Supplementary note: sequential mutation of a nanobody against a DUF5655 domain-containing protein

The target was a DUF5655 domain-containing protein from the Terrabacteria group, possibly one domain of a longer chain. No binding was measured: every structure and every effect described here was computed by a structure prediction model.

Target sequence: MDEKTIFFEKMTEMTGKKEPEIRKIYLDSKLEKHSDIRTLFMNQLGLSYGYANTLAHYMMKTDGVSLAEGKTMNQVLDEIYSGEKMKFRVIHDTIMKEIEKFGGFEIVPKKGYVSLKQKRQFAMIGPKTNSRMEIGINIKKSIQNPQFEEQPKGSMCQYLVKISQISELNNDVFKYLKEAYEESK

Starting nanobody sequence: QVQLQESGGGLVQAGDSLRLSCTTSGSGYIVGQGGWFRQAPGEEREFGASITSRGRTNYADSVKGRFTISRDNAKNTVYLQMNSLKAEDTAVYYCAALAYPRSNFYYISLYWGQGTQVTVSS

In silico complex, binder last:
Amino acid sequence: MDEKTIFFEKMTEMTGKKEPEIRKIYLDSKLEKHSDIRTLFMNQLGLSYGYANTLAHYMMKTDGVSLAEGKTMNQVLDEIYSGEKMKFRVIHDTIMKEIEKFGGFEIVPKKGYVSLKQKRQFAMIGPKTNSRMEIGINIKKSIQNPQFEEQPKGSMCQYLVKISQISELNNDVFKYLKEAYEESK
Amino acid sequence: QVQLQESGGGLVQAGDSLRLSCTTSGSGYIVGQGGWFRQAPGEEREFGASITSRGRTNYADSVKGRFTISRDNAKNTVYLQMNSLKAEDTAVYYCAALAYPRSNFYYISLYWGQGTQVTVSS
């Protein structure tokens, strides 16, 4: 177990609250200064100065790093999904929410799409035209489903799926994305 | 909860101008890309104009040179200046905004206004 996991197990023992509950208290407070957040935790969770100080550090460090990274990615995606393509942003985010359930991976922005990778790329996602998105799938096995358009040898992916509306995201799409994810480890 | 408040629609003559405003409200939200779409009776909603959080603009061919989109990030407001209006511009104009919680910027959503009628008489 890493230091963060050990620390939050201790916080649950001491406070009866799990990390998500503590994070809610922090976020609802809208406090920005470390000393104010520490005082909040001392008062509301009954923590000593040392534990409250460390807890405030974890809340602010995670929040600050995640916020900066998320704001940058949202600005990049704004540019990729600009103009008429703006309407596809919800479909993009729906796809990403499902892929995130597979585990960890890197998101590499490109011109007009994002590349998803572990050791190698397993998917490409972006707005291809003003009327559709495309999902590229990097998978070694043959797919016997006409929704999956096999690409020429040497292409950046083996299969493309064309998406113009959210109802076209079905179980097979995520099944093969999961298999591509597992192959890319 | 994010809410979009539109204003500025109405009845005008061909050649006139109108300025639409769309203010996005929602404590604890950050507004990204904003835009205006429009829908004439019996037609699908079509893209009009958009502006990214960094100010890059996009326009449908049918409105280029006549419409100008702008934004005031401090007020979370997007404006659409519509000049040289034509009868073909008659539609319900919907503002759109991408927004996400400050506390969880990975959960972006697209929000729509209720629409404002623009009618251009010949």

Residues were numbered sequentially along each chain as shown. In the starting model, the nanobody sat on the target's helical surface between Asn74 and Lys97 and on the adjoining loop at Tyr81 to Glu84. In CDR1, the side chain of Gln33 hydrogen-bonded to the target backbone at Asp78, Tyr81 and Gly83. In CDR2, Ser50 hydrogen-bonded to the backbone of Gly83, while Arg56 formed a salt bridge with Glu79. CDR3 supplied most of the larger side chains: Tyr100 lay against Asn74, Phe105 against Leu67 and Gly70, Tyr107 against Lys97, and Ile108 against Arg89 and Asp93. Framework Phe47 covered Gly83 and Glu84. Each candidate below carried two or three mutations and was compared with the parent, meaning the best design up to that point.

The first candidate combined Gly34 to Tyr in CDR1 with Ser103 to Gly in CDR3. Gly34 had only grazed target Met86, and Ser103 had no steady contact. With both introduced, the predicted verdict for binding was improvement, and the candidate became the parent. Tyr34 still only grazed Met86, and Gly103 came near Glu3, Phe7 and Thr54. The whole pose shifted, bringing binder Tyr106 against Asp93, so the gain could not be assigned to either mutation.

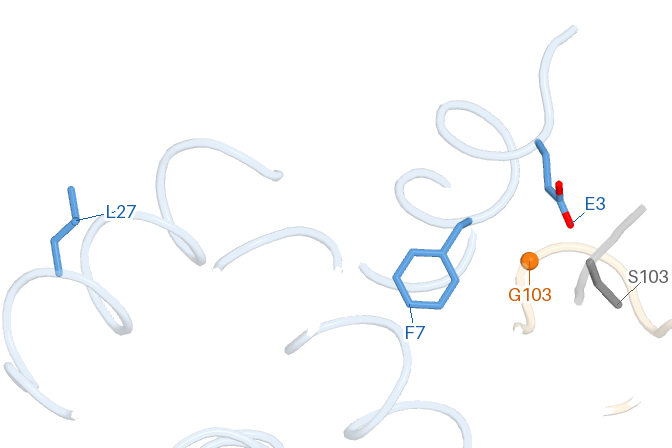
Close-up of Ser103 to Gly, with the old side chain in gray, the new one in orange and target residues Glu3, Phe7 and Leu27 in blue. Only one of the repeated predictions is pictured each time, with dashes for its possible hydrogen bonds; the text counts only contacts that most of the models share.

The second candidate changed two neighboring CDR3 residues, Tyr106 to Ile and Tyr107 to Gln. Tyr106 had packed on His57, Asp93, Met96, Lys97 and Glu100, with a backbone hydrogen bond to Lys97; Tyr107 had packed on Lys97. The modelled grip of this variant on the target loosened, and the parent was retained. Ile106 kept only a marginal contact with Lys97, to which Gln107 now hydrogen-bonded. The smaller, non-aromatic Ile probably could not replace the broad contact of the tyrosine ring.

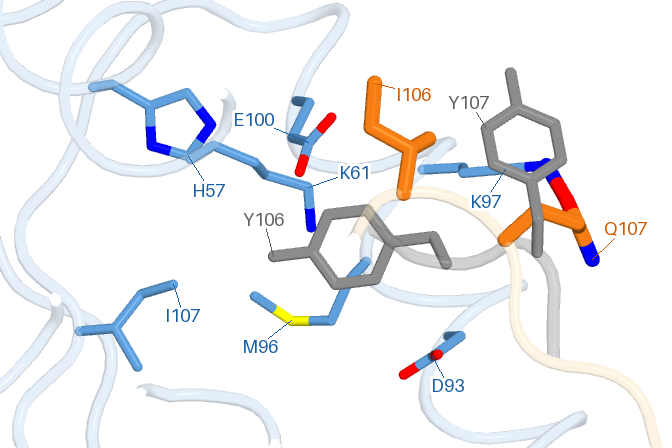
Close-up of Tyr106 to Ile and Tyr107 to Gln, with target residues His57, Lys61, Asp93, Met96, Lys97, Glu100 and Ile107.

The third candidate paired Asn58 to Ser in CDR2 with Ile108 to Ala in CDR3. Asn58 had hydrogen-bonded to Ser82 and packed on Gly83; Ile108 had packed on Arg89, Val90 and Asp93. The predicted effect on binding was favorable, and both mutations were carried forward. Ser58 made only slight contact with Ser82 and Gly83, while Ala108 kept Arg89 and gained a backbone hydrogen bond to Asp93. Tyr100 also came to pack on Asp78. The two shortened side chains touched less, so their own contacts did not fully explain the gain.

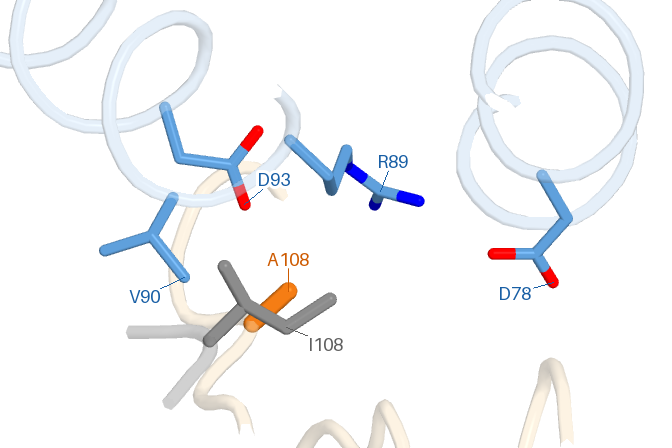
Close-up of Ile108 to Ala, with target residues Asp78, Arg89, Val90 and Asp93.

The fourth candidate carried Ser53 to Arg in CDR2 and Tyr106 to Leu in CDR3. Ser53 had lain near Gln75 and Asp78 with little contact, whereas Tyr106 now packed on Leu77, Asp93, Met96 and Glu100. This binder was predicted to engage the target less tightly than the parent, which stayed in place. Arg53 found no steady partner, and Leu106 packed on Lys61 instead. Loss of the aromatic ring at 106 was a likely contributor, though Arg53 was not tested separately.

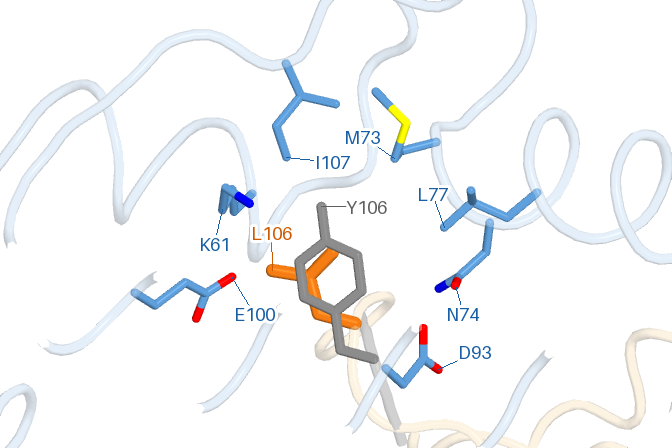
Close-up of Tyr106 to Leu, with target residues Lys61, Met73, Asn74, Leu77, Asp93, Glu100 and Ile107.

The fifth candidate again contained Tyr106 to Leu, now with Val31 to Leu and Tyr34 to Gly in CDR1. Val31 had no steady contact, Tyr34 grazed Met86, and Tyr106 held the same helix contacts as before. Modelling suggested far poorer binding to the target, and the parent was unchanged. Leu106 packed on Met73 and made a backbone hydrogen bond to Arg89; Leu31 still touched nothing steadily, and Gly34 still grazed Met86. Framework Phe37 also lost its packing on Met86. Leucine again lacked the tyrosine's aromatic surface, but the separate effect of each CDR1 mutation remained unknown.

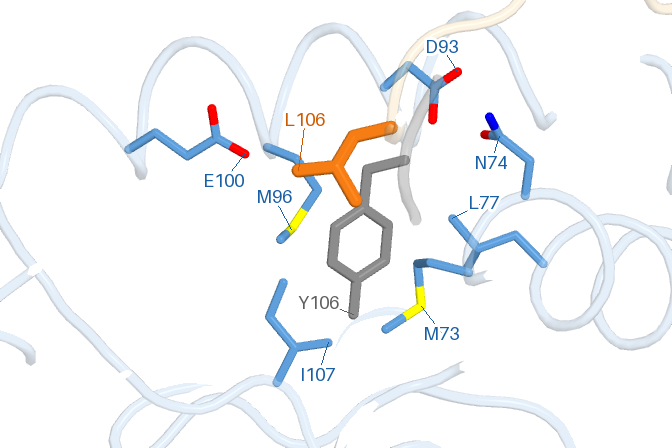
Close-up of Tyr106 to Leu, with target residues Met73, Asn74, Leu77, Asp93, Met96, Glu100 and Ile107.

The sixth candidate joined Arg56 to Thr in CDR2 with Asn104 to Ser and Phe105 to Leu in CDR3. Arg56 had by then only light contact with Glu79 and Ser82, Asn104 made a backbone hydrogen bond to Asn74, and Phe105 packed on Lys61 and Met73. The variant's predicted binding outperformed that of the parent, and all three mutations were carried forward. Thr56 hydrogen-bonded to Glu79, as did neighboring Thr52; Ser104 preserved the backbone bond, and Leu105 kept Met73. The polar contacts with acidic Glu79 may have helped, but no single mutation could be credited.

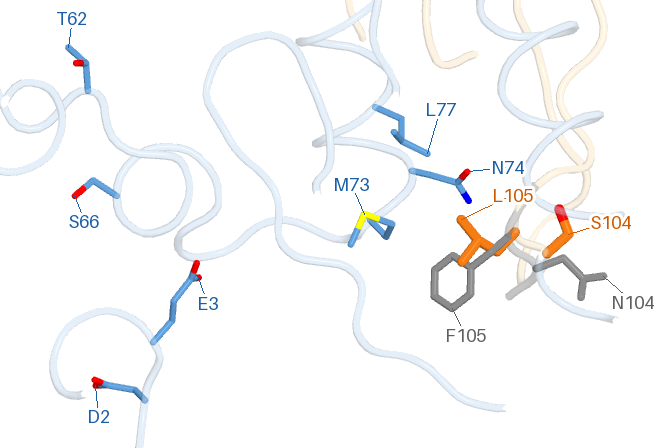
Close-up of Phe105 to Leu and Asn104 to Ser, with target residues Asp2, Glu3, Thr62, Ser66, Met73, Asn74 and Leu77.

The seventh candidate changed Ser58 to Asp in CDR2 and Tyr100 to Leu in CDR3. Ser58 had lightly touched Ser82 and Gly83; Tyr100 had packed on Asn74 and Asp78 and hydrogen-bonded to Asp78. With both introduced, the predicted verdict for binding was severe impairment, and the parent was kept. Asp58 packed on Gly83 and Leu100 on Asn74, while Thr52 and Thr56 lost their hydrogen bonds to Glu79. Leu100, lacking a hydroxyl, could not restore the side-chain hydrogen bond to Asp78, a plausible part of the loss.

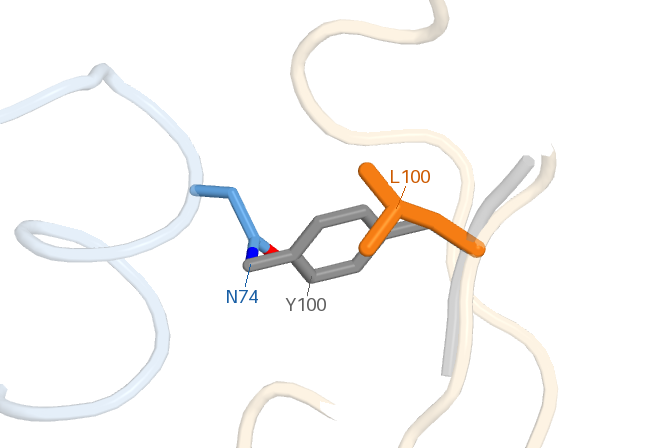
Close-up of Tyr100 to Leu, with the old binder laid onto the new pose and target residue Asn74 shown.

The eighth candidate placed two tyrosines in CDR2, Ser50 to Tyr and Ser58 to Tyr. Ser50 had hydrogen-bonded to the backbone of Gly83, and Ser58 had lightly touched Ser82 and Gly83. The modelled grip on the target loosened greatly, leaving the parent as it was. The model did not settle on a reliable placement for this variant, so its new contacts could not be read. Two bulky rings in place of small serines may have crowded the surface near Gly83.

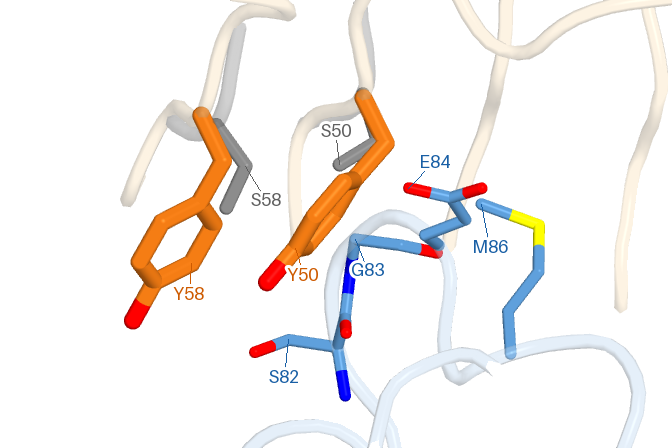
Close-up of Ser50 to Tyr and Ser58 to Tyr, with the variant laid onto the earlier design's pose and target residues Ser82, Gly83, Glu84 and Met86 shown.

The ninth candidate paired Thr52 to Lys in CDR2 with Leu105 to Tyr in CDR3. Thr52 had hydrogen-bonded to and packed on Glu79, and Leu105 had packed on Met73. The predicted effect on binding was strongly unfavorable, and the parent was retained. Lys52 hydrogen-bonded to Ser82 instead of Glu79; Tyr105 kept Met73 and added backbone hydrogen bonding to Asn74. Ser50 lost its bond to Gly83. Those added bonds evidently did not compensate in the model, but the contacts did not show which mutation cost more.

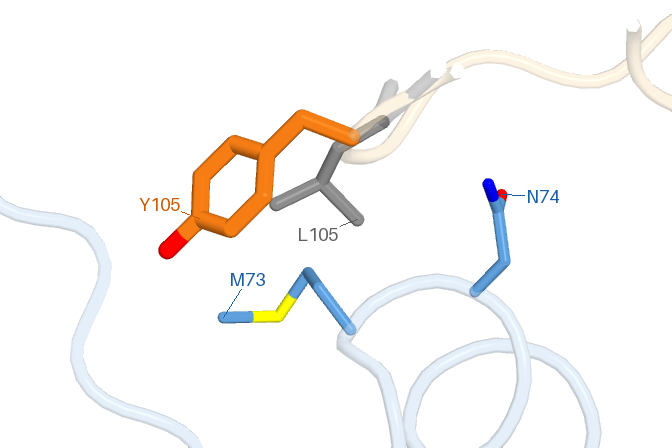
Close-up of Leu105 to Tyr, with the old binder laid onto the new pose and target residues Met73 and Asn74 shown.

The tenth candidate combined Thr56 to Arg in CDR2 with Tyr106 to Phe in CDR3. Thr56 had hydrogen-bonded to Glu79, and Tyr106 had packed on Leu77, Asp93, Met96 and Glu100. This binder was predicted to engage the target about as tightly as the parent, which was not replaced. Arg56 packed on Glu79, and Phe106 kept all four packing contacts while adding Ile107. Phe106 retained the aromatic ring without the hydroxyl, suggesting that the ring mattered more.

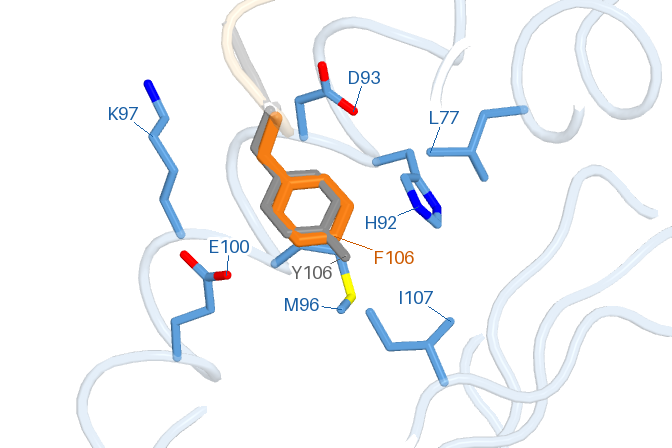
Close-up of Tyr106 to Phe, with target residues Leu77, His92, Asp93, Met96, Lys97, Glu100 and Ile107.

The eleventh candidate carried Arg54 to Thr in CDR2 and Ala108 to Ser in CDR3. Arg54 had packed on Gln75 and on Lys71, whose like charge lay close by; Ala108 had packed on Arg89 and made a backbone hydrogen bond to Asp93. Modelling suggested essentially unchanged binding, and the parent stood. Thr54 kept Gln75 and hydrogen-bonded to Glu79, while Ser108 kept the backbone bond and added a side-chain one to Asp93. Relief of the like charges near Lys71 may have offset the lost packing.

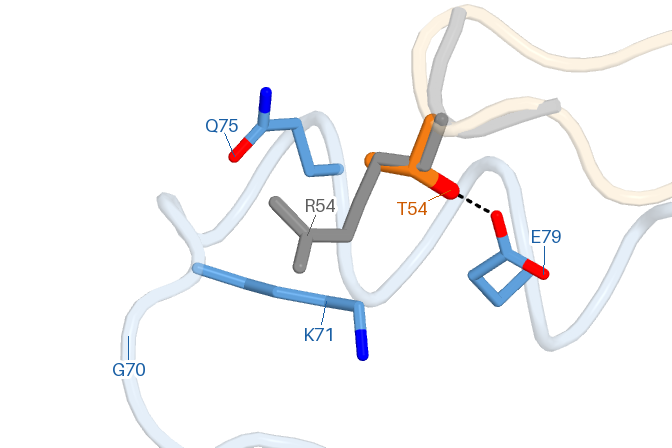
Close-up of Arg54 to Thr, with target residues Gly70, Lys71, Gln75 and Glu79.

The twelfth candidate put charge at two adjacent CDR3 positions, Leu105 to Glu and Tyr106 to Arg. Leu105 had packed on Met73, and Tyr106 on Leu77, Asp93, Met96 and Glu100. The variant's predicted binding underperformed that of the parent, which was kept. Glu105 and Arg106 each made only slight contact with Asn74, although Tyr107 gained a hydrogen bond to Glu100. Charged side chains were probably poor substitutes beside the nonpolar Met73 and Leu77.

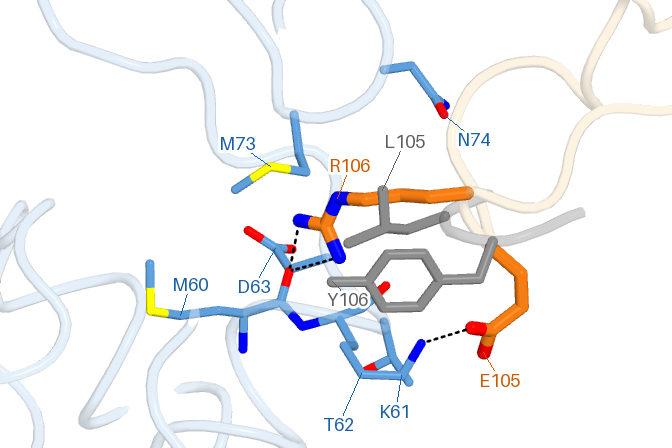
Close-up of Tyr106 to Arg and Leu105 to Glu, with the old binder laid onto the new pose and target residues Met60, Lys61, Thr62, Asp63, Met73 and Asn74 shown.

The thirteenth candidate changed CDR2 alone, Thr56 to His and Ser58 to Gln. Thr56 had hydrogen-bonded to Glu79, and Ser58 had lightly touched Ser82 and Gly83. With both introduced, the predicted verdict for binding was no appreciable change, and the parent remained. His56 kept the hydrogen bond and also packed on Glu79; Gln58 hydrogen-bonded to Ser82 and packed on Ser82 and Gly83. Why these extra contacts brought no predicted gain was not apparent.

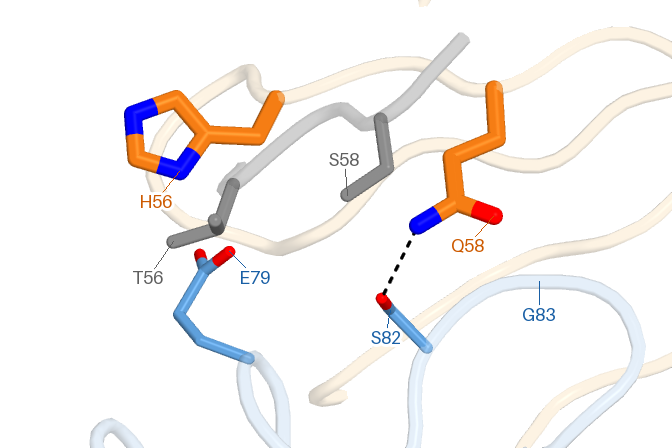
Close-up of Ser58 to Gln and Thr56 to His, with target residues Glu79, Ser82 and Gly83.

The fourteenth candidate joined Gly32 to Val in CDR1 with Arg54 to Pro in CDR2. Gly32 had just reached Asp78, and Arg54 had packed on Lys71 and Gln75. The modelled grip on the target loosened markedly, and the parent was retained. Val32 packed on Asp78, Pro54 had no steady contact, and the pose shifted; Gln33 lost its hydrogen bond to the Asp78 backbone, and Thr52 its bond to Glu79. Nonpolar Val was perhaps an ill match for charged Asp78, though the two mutations were not separated.

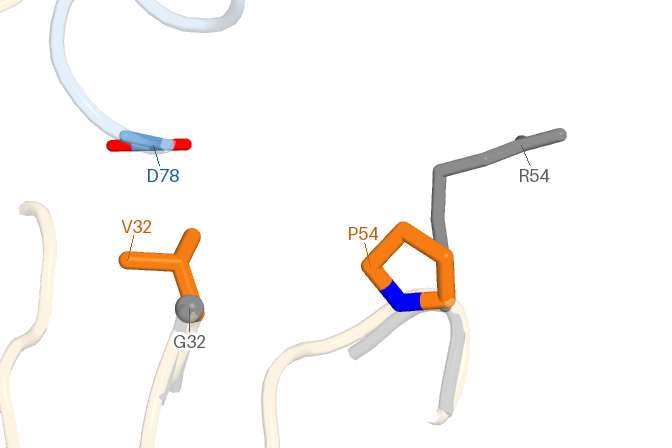
Close-up of Arg54 to Pro and Gly32 to Val, with the old binder laid onto the new pose and target residue Asp78 shown.

The fifteenth candidate carried Arg54 to Asn in CDR2 with Leu98 to Tyr and Tyr107 to Arg in CDR3. Arg54 had packed on Lys71 and Gln75, Leu98 on Arg89, and Tyr107 on Lys97, with a backbone hydrogen bond to Asp93. The predicted effect on binding was unfavorable, and the parent was unchanged. Asn54 barely reached Lys71 and Glu79. Tyr98 packed on Met86 and Arg89 and hydrogen-bonded to the Met86 backbone, while Arg107 kept its predecessor's contacts. Repulsion between Arg107 and Lys97 may have contributed.

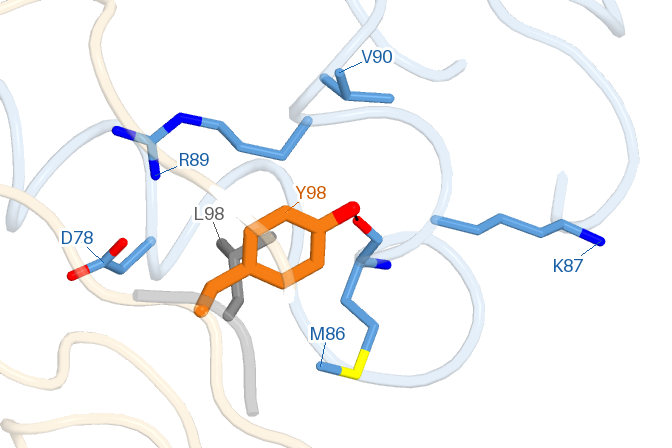
Close-up of Leu98 to Tyr, with target residues Asp78, Met86, Lys87, Arg89 and Val90.

The sixteenth candidate changed Tyr100 to Gln and Tyr106 to Arg, both in CDR3. Tyr100 had packed on Asn74 and Asp78 and hydrogen-bonded to Asp78; Tyr106 had packed on Leu77, Asp93, Met96 and Glu100. This binder was predicted to engage the target less tightly than the parent, which was retained. Gln100 hydrogen-bonded to and packed on Asn74. Arg106 formed a salt bridge with Glu100, packed on Met73 and Ile107, and made a backbone hydrogen bond to Arg89 as the pose shifted. The new salt bridge apparently did not make up for the lost aromatic contacts.

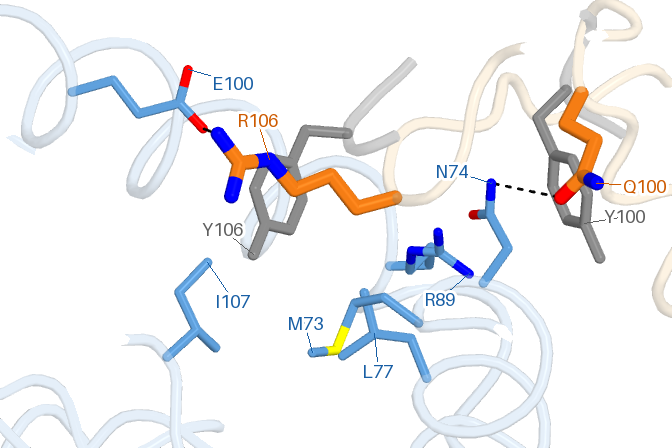
Close-up of Tyr106 to Arg and Tyr100 to Gln, with the old binder laid onto the new pose and target residues Met73, Asn74, Leu77, Arg89, Glu100 and Ile107 shown.

The sixth candidate therefore remained the best overall, with predicted binding far better than that of the starting design. It differed from the start by Gly34 to Tyr, Asn58 to Ser, Arg56 to Thr, Ser103 to Gly, Asn104 to Ser, Phe105 to Leu and Ile108 to Ala.

Final nanobody sequence: QVQLQESGGGLVQAGDSLRLSCTTSGSGYIVGQYGWFRQAPGEEREFGASITSRGTTSYADSVKGRFTISRDNAKNTVYLQMNSLKAEDTAVYYCAALAYPRGSLYYASLYWGQGTQVTVSS

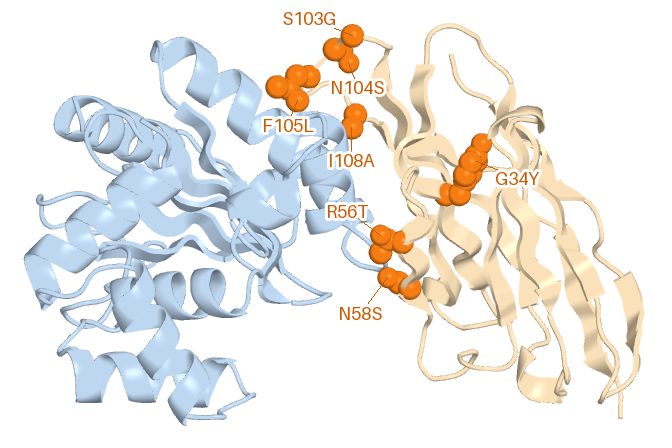
The whole final complex, with the target in pale blue, the binder in pale orange and the side chains that differ from the start as orange spheres.

Taken together, the predictions favored an aromatic residue at binder position 106, set against target Leu77, Asp93, Met96 and Glu100. Phe was tolerated there in a paired change, whereas every candidate with Ile, Leu or Arg fared worse, always alongside other mutations. Tyr also looked preferable at 100, near Asn74 and Asp78, and at 107, near Lys97, although their replacements were never tested alone. Position 105 appeared to suit a nonpolar side chain of moderate size against Met73; the Glu and Tyr variants did poorly, but in combinations.

In CDR2, small polar Ser50 and Thr52 served the backbone of Gly83 and the side chain of Glu79, respectively, and the candidates replacing them with Tyr and Lys were predicted to be much weaker. Position 56 seemed permissive: Thr, Arg and His all kept contact with Glu79. Position 58 accepted Ser or Gln, while candidates with Asp or Tyr fared far worse, with the cause unresolved. Thr was tolerated at 54, but candidates with Pro or Asn there lost ground. At 108, small Ala or Ser sufficed beside Arg89 and Asp93. The predictions thus advise against giving up the CDR3 aromatics, placing charge against Met73 and Leu77, adding bulk near Gly83, or counting on one new hydrogen bond or salt bridge to repay lost packing.